Q: What surface of the target does the binder cover?

A: The target is a P2X purinoreceptor 7 intracellular domain-containing protein from Autobranchia, possibly just one domain of it. The 64-residue minibinder covers a largely hydrophobic patch on its helices, bordered by loops bearing lysine and arginine. All structures and binding effects here are computed predictions, not experimental findings.

Q: The target sequence is MTTNSVAKPTSQQAFPTLEEWCDCGNCLHMPSPEECVCCRHAEFVYPNLEDHQCITQIESFDNLILNPDVLALSFIQMMMFKRQCGRDQLNSRQSRLVAYIQFVCLMLKGERHGKSNRVVIPSCVVRKIRDVS

The starting binder is MKKEYTKEELIELLMMWSNADPDVARKYSEEELREAVEKMSTEELREYLFSDGNDISSYIEKNQ

In silico complex, binder last:
Amino acid sequence: MTTNSVAKPTSQQAFPTLEEWCDCGNCLHMPSPEECVCCRHAEFVYPNLEDHQCITQIESFDNLILNPDVLALSFIQMMMFKRQCGRDQLNSRQSRLVAYIQFVCLMLKGERHGKSNRVVIPSCVVRKIRDVS
Amino acid sequence: MKKEYTKEELIELLMMWSNADPDVARKYSEEELREAVEKMSTEELREYLFSDGNDISSYIEKNQ
């Protein structure tokens, strides 16, 4: 440990610490500064907090984003032009991908459908989705 | 209903999912990803989407 890392250098892009940007209590350190986003500060997320400190604590989060039966149904519906493909058991990667899309859809009430804009999913959401997938 | 996706359908499904995935979005812009994914074969697209397969980067690097 050296003293030269105690203060964030003002002449370089400093990687933020969790304490600098996390107000929800559940954030995850992300690989880039642009991904260090708290749900309380994300414009598309904040209106949906329903008096909770963290978006991962709203009732619909567990029910819609982490529920494997709901994710399997969402996967089938995403594929509905063509098929059901046997069992409804998603692998871990499919579960994460469907959960990310489901979260954005829930926050935007479906209004983003057909748009190609990427959003930064808050790190607390990424953490919860990774933990259960 | 037919069980087979066209290649174009597979590309659009992959783009939809990958644009939501932080690990992919960090590595590839939307334009870079589309150009790279268009080089994947139909079989590689199906493998990525529907199997316990490799990360998208291994398919993209293989086809460079």

How are candidates compared?

A: Each is built on the baseline, the best design so far, and judged against it. Changed residues are always the binder's; the residues they touch are the target's.

Q: Binder Lys3 grazes target Lys82 and Arg83, and Glu9 forms a salt bridge with Lys82. Is K3E with E9F neutral for binding?

A: No, it's predicted to be beneficial, and becomes the baseline. Glu3 takes over the salt bridge and forms a backbone hydrogen bond with Gln84, while Phe9 rests against Met79 and Met80. Charge pairing and hydrophobic contact could both contribute.

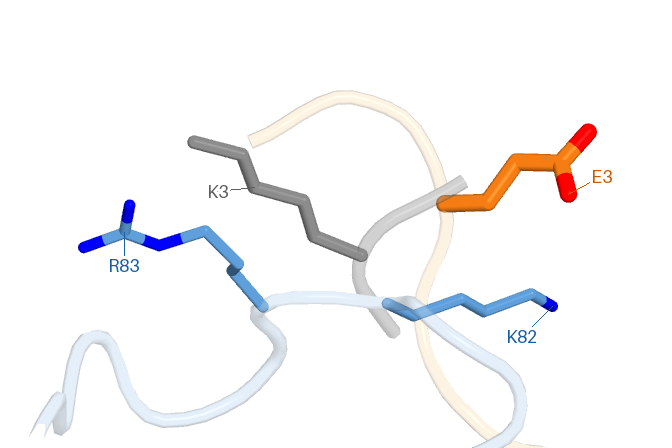
K3E near Lys82 and Arg83, with the old side chain gray, the new one orange and target residues blue. Throughout, dashed lines are the polar contacts of just the one model drawn; the text goes by what most predictions agree on, which may be fewer bonds.

Q: Tyr5 hydrogen-bonds to the backbone of Met79 and Lys82, and Glu30 to Ser116 and Asn117. Is Y5I with E30I worth pursuing?

A: No, it's predicted to bind worse. Both isoleucines touch the target, but their side chains cannot hydrogen-bond, which probably explains the loss.

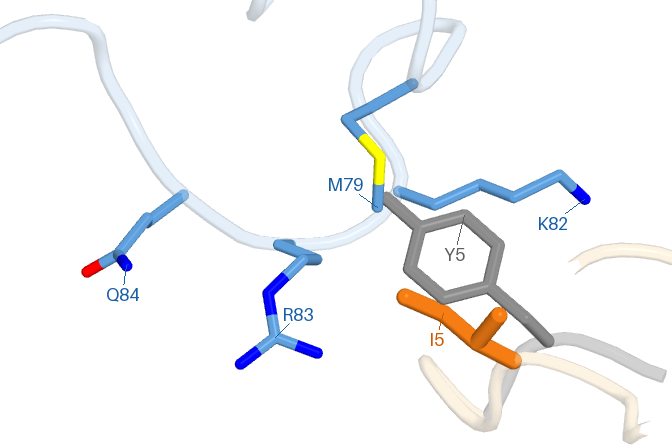
Y5I beside Met79, Lys82, Arg83 and Gln84.

Q: Asp21 lies against Leu97, and Glu30 against Arg118. Is D21V with E30H likely to strengthen binding?

A: No, it probably weakens it greatly. No reliable bound arrangement emerges, so contacts cannot explain why.

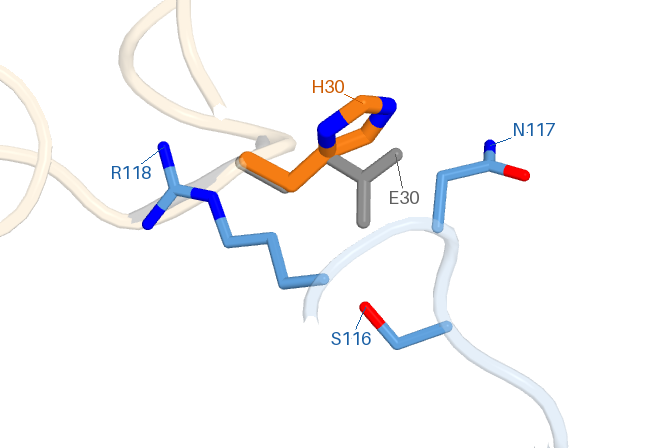
E30H, overlaid on the baseline's pose, near Ser116, Asn117 and Arg118.

Q: Glu3 pairs with Lys82, and Phe9 covers Met79 and Met80. Does E3Q with F9V leave affinity intact?

A: No, predicted affinity drops. Neither new residue keeps a steady contact. Glutamine lacks the charge for a salt bridge, and valine is probably too short.

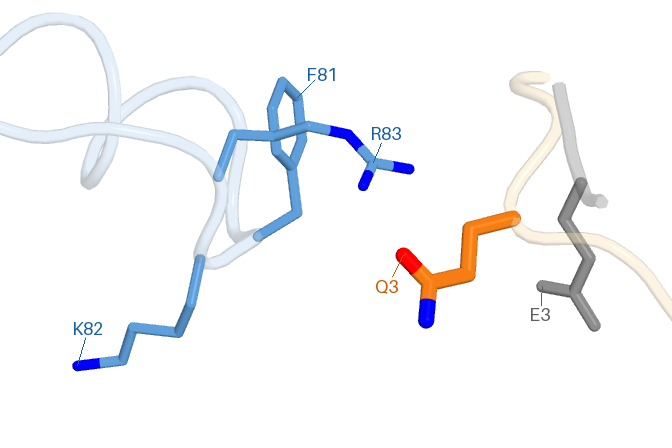
E3Q near Phe81, Lys82 and Arg83.

Q: Tyr5 and Glu30 both hydrogen-bond to the target. Is Y5L with E30Q neutral?

A: No, it's predicted to be detrimental. Leu5 keeps tyrosine's packing against Met79, Lys82 and Gln84 without its hydrogen bonds, and Gln30 only brushes Ser116 and Asn117. Lost polar contacts are the likely cost.

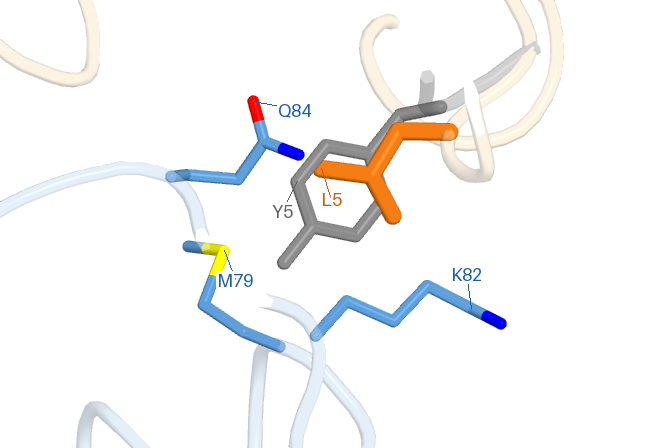
Y5L beside Met79, Lys82 and Gln84.

Q: Phe9 touches Met79 and Met80, and Phe50 touches Phe75, Met79 and Cys85. Is F9G with F50Y worth pursuing?

A: No, modelled binding is worse. Gly9 loses hold of the target, and Tyr50 trades its packing for a backbone hydrogen bond with Asn91. Less hydrophobic surface is presumably buried.

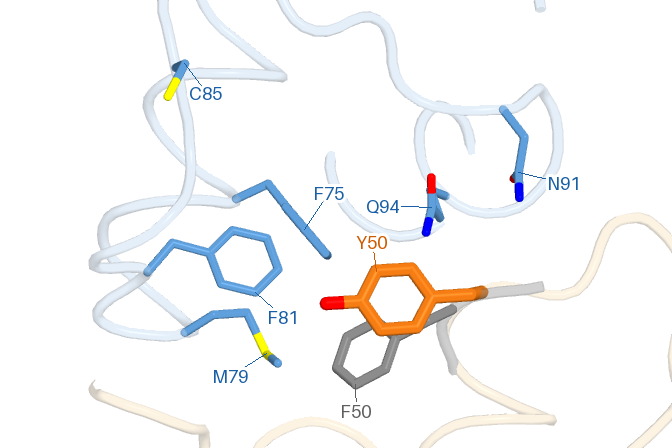
F50Y among Phe75, Met79, Cys85 and Asn91.

Q: Glu3 pairs with Lys82. Arg26 touches Pro31 and pairs with Glu35, but sits near positively charged Arg130. Is E3K with R26N likely to strengthen binding?

A: No, it probably weakens it. Lys3 has no steady contact, while Asn26 still touches and hydrogen-bonds to Glu35. Losing both salt bridges may outweigh any relief from repulsion.

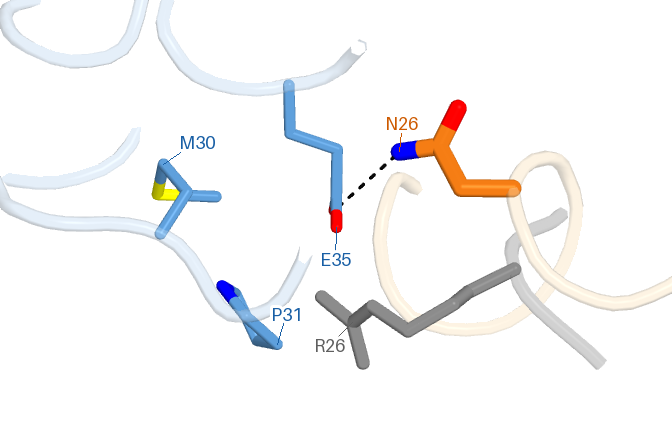
R26N near Met30, Pro31 and Glu35.

Q: Glu4 skims Gln84, and Tyr5 bonds to the target's backbone. Does E4K with Y5F preserve affinity?

A: No, predicted affinity drops sharply. Lys4 finds no lasting partner, and Phe5 touches Met79 and Lys82 without hydrogen bonding. The missing hydroxyl may matter, as may extra positive charge near a basic loop.

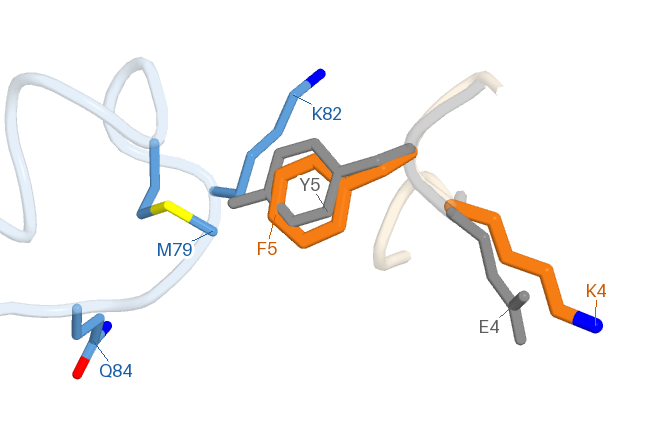
Y5F and E4K near Met79, Lys82 and Gln84.

Q: Met16 lies against Met78 and Ile101, and Tyr5 against Met79, Lys82 and Gln84. Is Y5F with M16I neutral?

A: No, it's predicted to be very detrimental. Phe5 keeps that packing but loses the hydrogen bonds, and the shorter, branched Ile16 reaches only Ile101. Every Tyr5 replacement so far points to the hydroxyl, though none comes alone.

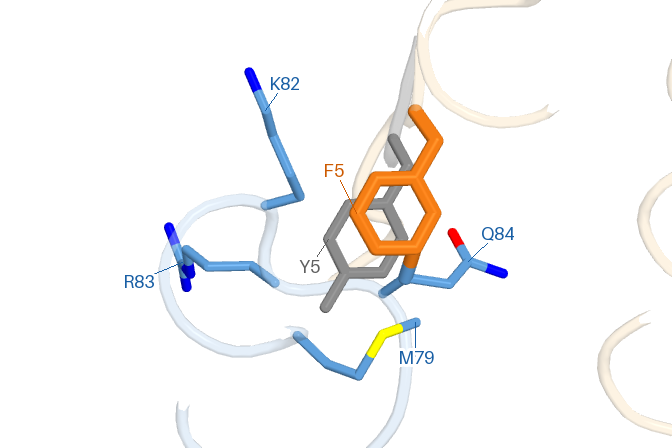
Y5F beside Met79, Lys82, Arg83 and Gln84.

Q: Glu4 hardly meets Gln84, while Trp17 sits against Phe75, Met78 and Leu97. Is E4N with W17F worth pursuing?

A: Yes, it's predicted to bind better, and becomes the baseline. Asn4 has no steady contact, while Phe17 keeps tryptophan's partners and adds Ile101. The smaller ring may fit this hydrophobic patch better, though its effect isn't isolated.

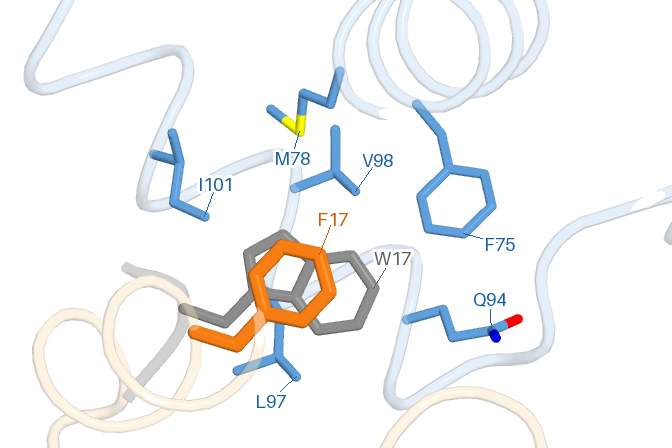
W17F among Phe75, Met78, Leu97 and Ile101.

Q: Asp21 touches Leu97, and Phe50 touches Phe75 and Met79. Is D21V with F50R likely to strengthen binding?

A: No, it probably weakens it severely, and the binder's placement is uncertain. Arginine would suit those hydrophobic neighbors poorly, but D21V is also suspect, being common to both candidates that cannot be placed.

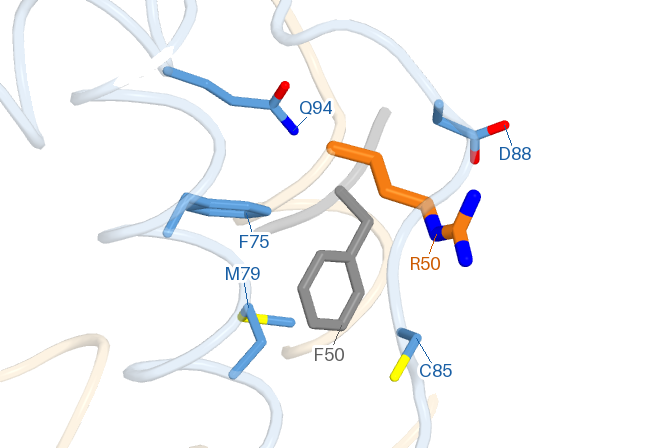
F50R near Phe75, Met79, Cys85, Asp88 and Gln94.

Q: Met16 contacts Met78 and Ile101, and Ser51 brushes Asn91 and Arg93. Does M16W with S51D leave affinity intact?

A: No, computed affinity falls steeply. Trp16 keeps both partners and adds packing and a backbone hydrogen bond with Asn117, while Asp51 grazes Asn91. Binder Arg26 and Glu30 lose some packing, but the contacts don't explain so large a drop.

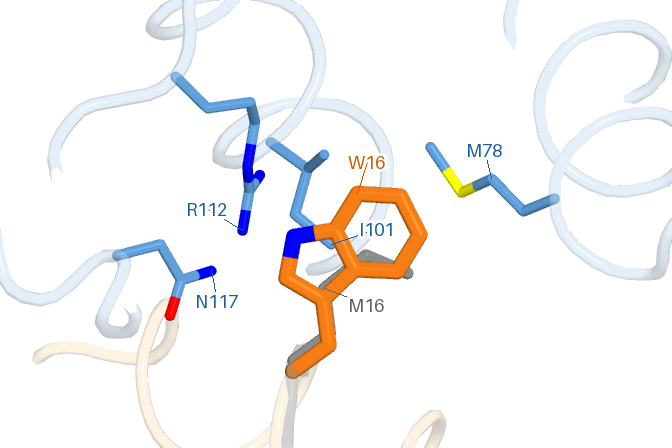
M16W among Met78, Ile101, Arg112 and Asn117.

Q: Ser51 scarcely touches the target, while Asp52 pairs with Arg87 and hydrogen-bonds to Asn91. Is S51Q with D52I neutral?

A: No, it's predicted to be strongly detrimental. Gln51 has no stable contact, and Ile52 only skims Asn91. A hydrophobic side chain cannot replace aspartate's polar bonds, a plausible cause.

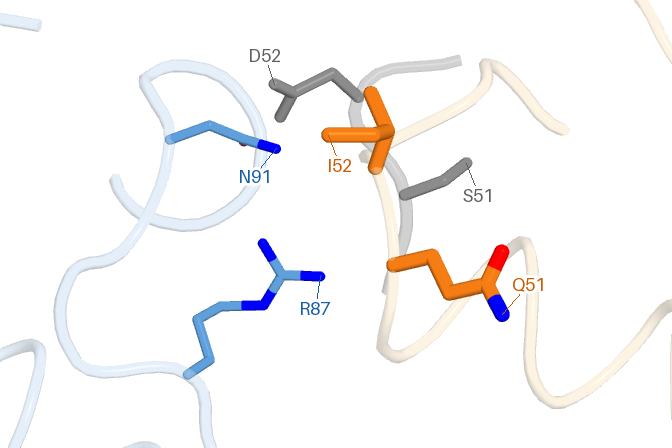
D52I and S51Q near Arg87 and Asn91.

Q: Leu49 lightly touches Arg93 and Gln94, and Ser51 brushes Asn91 and Arg93. Is L49R with S51R worth pursuing?

A: No, it's predicted to bind far worse. The binder shifts: Arg49 lands on Met79 and Lys82, Arg51 holds nothing, and binder Tyr5 and Phe9 leave Met79. Repulsion from this positively charged edge may be responsible.

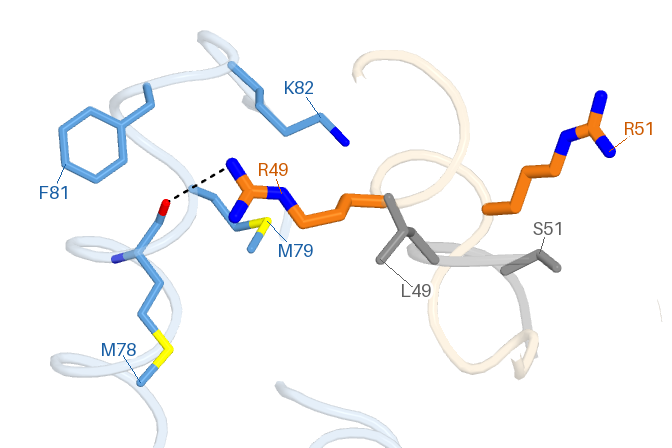
L49R and S51R, with Met78, Met79, Phe81 and Lys82.

Q: Asn19 hydrogen-bonds to Arg118, and Asp52 engages Arg87 and Asn91. Is N19Y with D52E likely to strengthen binding?

A: No, it probably weakens it a great deal. Tyr19 still touches Arg118 but bonds to the backbone of Asn117 instead, and binder Ala25 loses its backbone bond with Arg118. Glu52 bonds to the backbone of Ser92, giving up the salt bridge. Both sites may prefer short polar side chains.

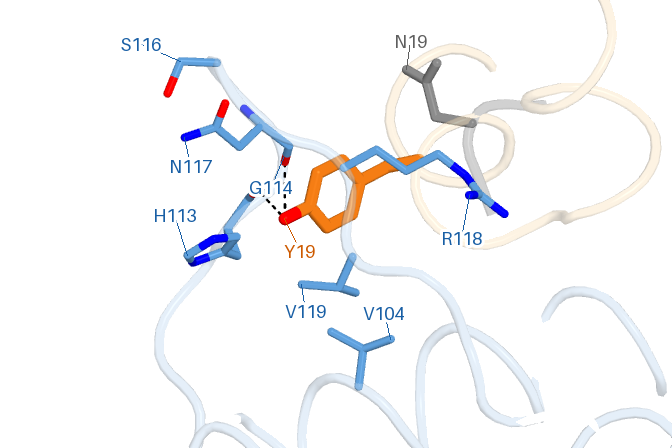
N19Y near Ser116, Asn117 and Arg118.

Q: Phe9 rests on Met79, and Glu30 on Ser116. Does F9E with E30D leave affinity unchanged?

A: No, predicted affinity actually increases, making this the baseline. Glu9, the starting residue, touches Met80 and pairs with Lys82 again, while Asp30 stays on Ser116. Binder Tyr5 and Leu13 also gain Met80, and Phe17 gains Met79. The salt bridge and added packing may both help; the earlier gain with E9F need not have come from phenylalanine.

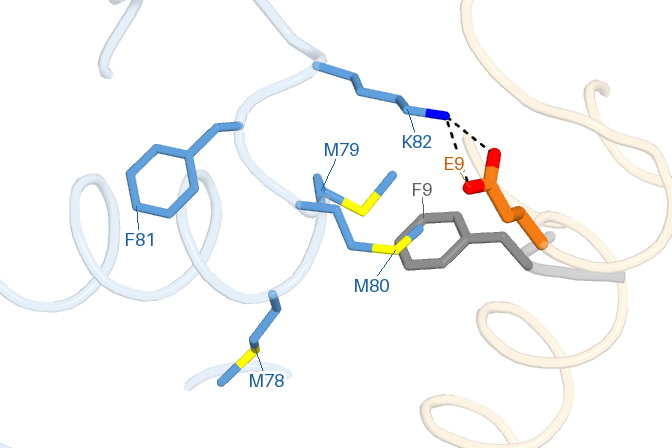
F9E near Met79, Met80 and Lys82.

Q: Met16 touches Met78 and Ile101, and Ser51 makes a backbone hydrogen bond with Arg93. Is M16I with S51A neutral?

A: No, it's predicted to be detrimental. Ile16 only grazes Ile101 and Lys115, and Ala51 loses steady contact. Isoleucine again misses Met78, suggesting that methionine's flexible reach matters.

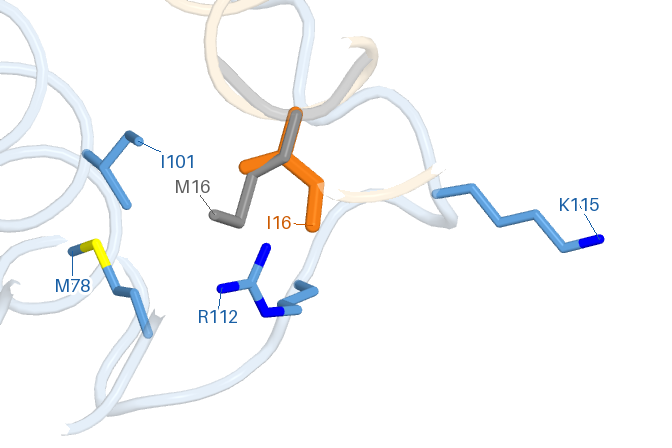
M16I near Met78, Ile101, Arg112 and Lys115.

Q: Which design is best overall?

A: The standing baseline, carrying K3E, E4N, W17F and E30D. It is predicted to bind far better than the start, with a confidently modelled interface. Its sequence is MKENYTKEELIELLMMFSNADPDVARKYSDEELREAVEKMSTEELREYLFSDGNDISSYIEKNQ

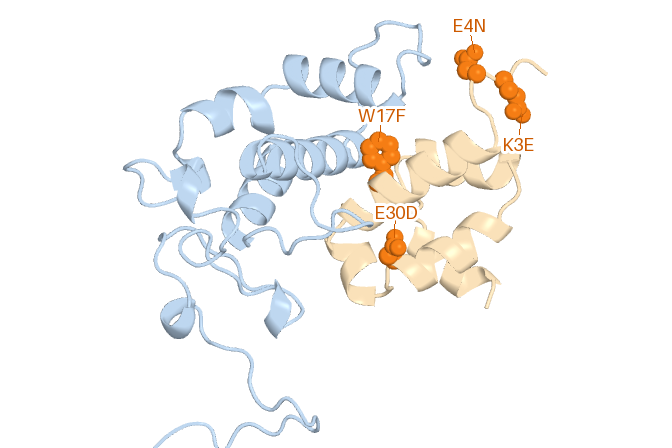
The final complex, target pale blue and binder pale orange, with side chains that differ from the start as orange spheres.

Q: What does this target want from a binder?

A: The predictions favor a hydrophobic center, with binder Leu13, flexible Met16, and aromatic Phe17 and Phe50 covering target Phe75, Met78, Met79, Met80, Leu97 and Ile101.

Around it they favor polar partners: binder Tyr5 bonding to the backbone of target Met79, Glu9 pairing with Lys82, Asn19 with Arg118, Asp23 with Arg130, and Arg26 with Glu35. Short polar residues suit binder positions 51 and 52, beside target Asn91 and Arg93. Acids are favored at 30 and at 3, although Glu3 has no steady contact in the final model.

They disfavor removing the Tyr5 hydroxyl, valine at 21, very short side chains at 9, branched or bulky ones at 16, and added positive charge near the target's basic loops. Because changes come in pairs, each single-position preference remains an inference.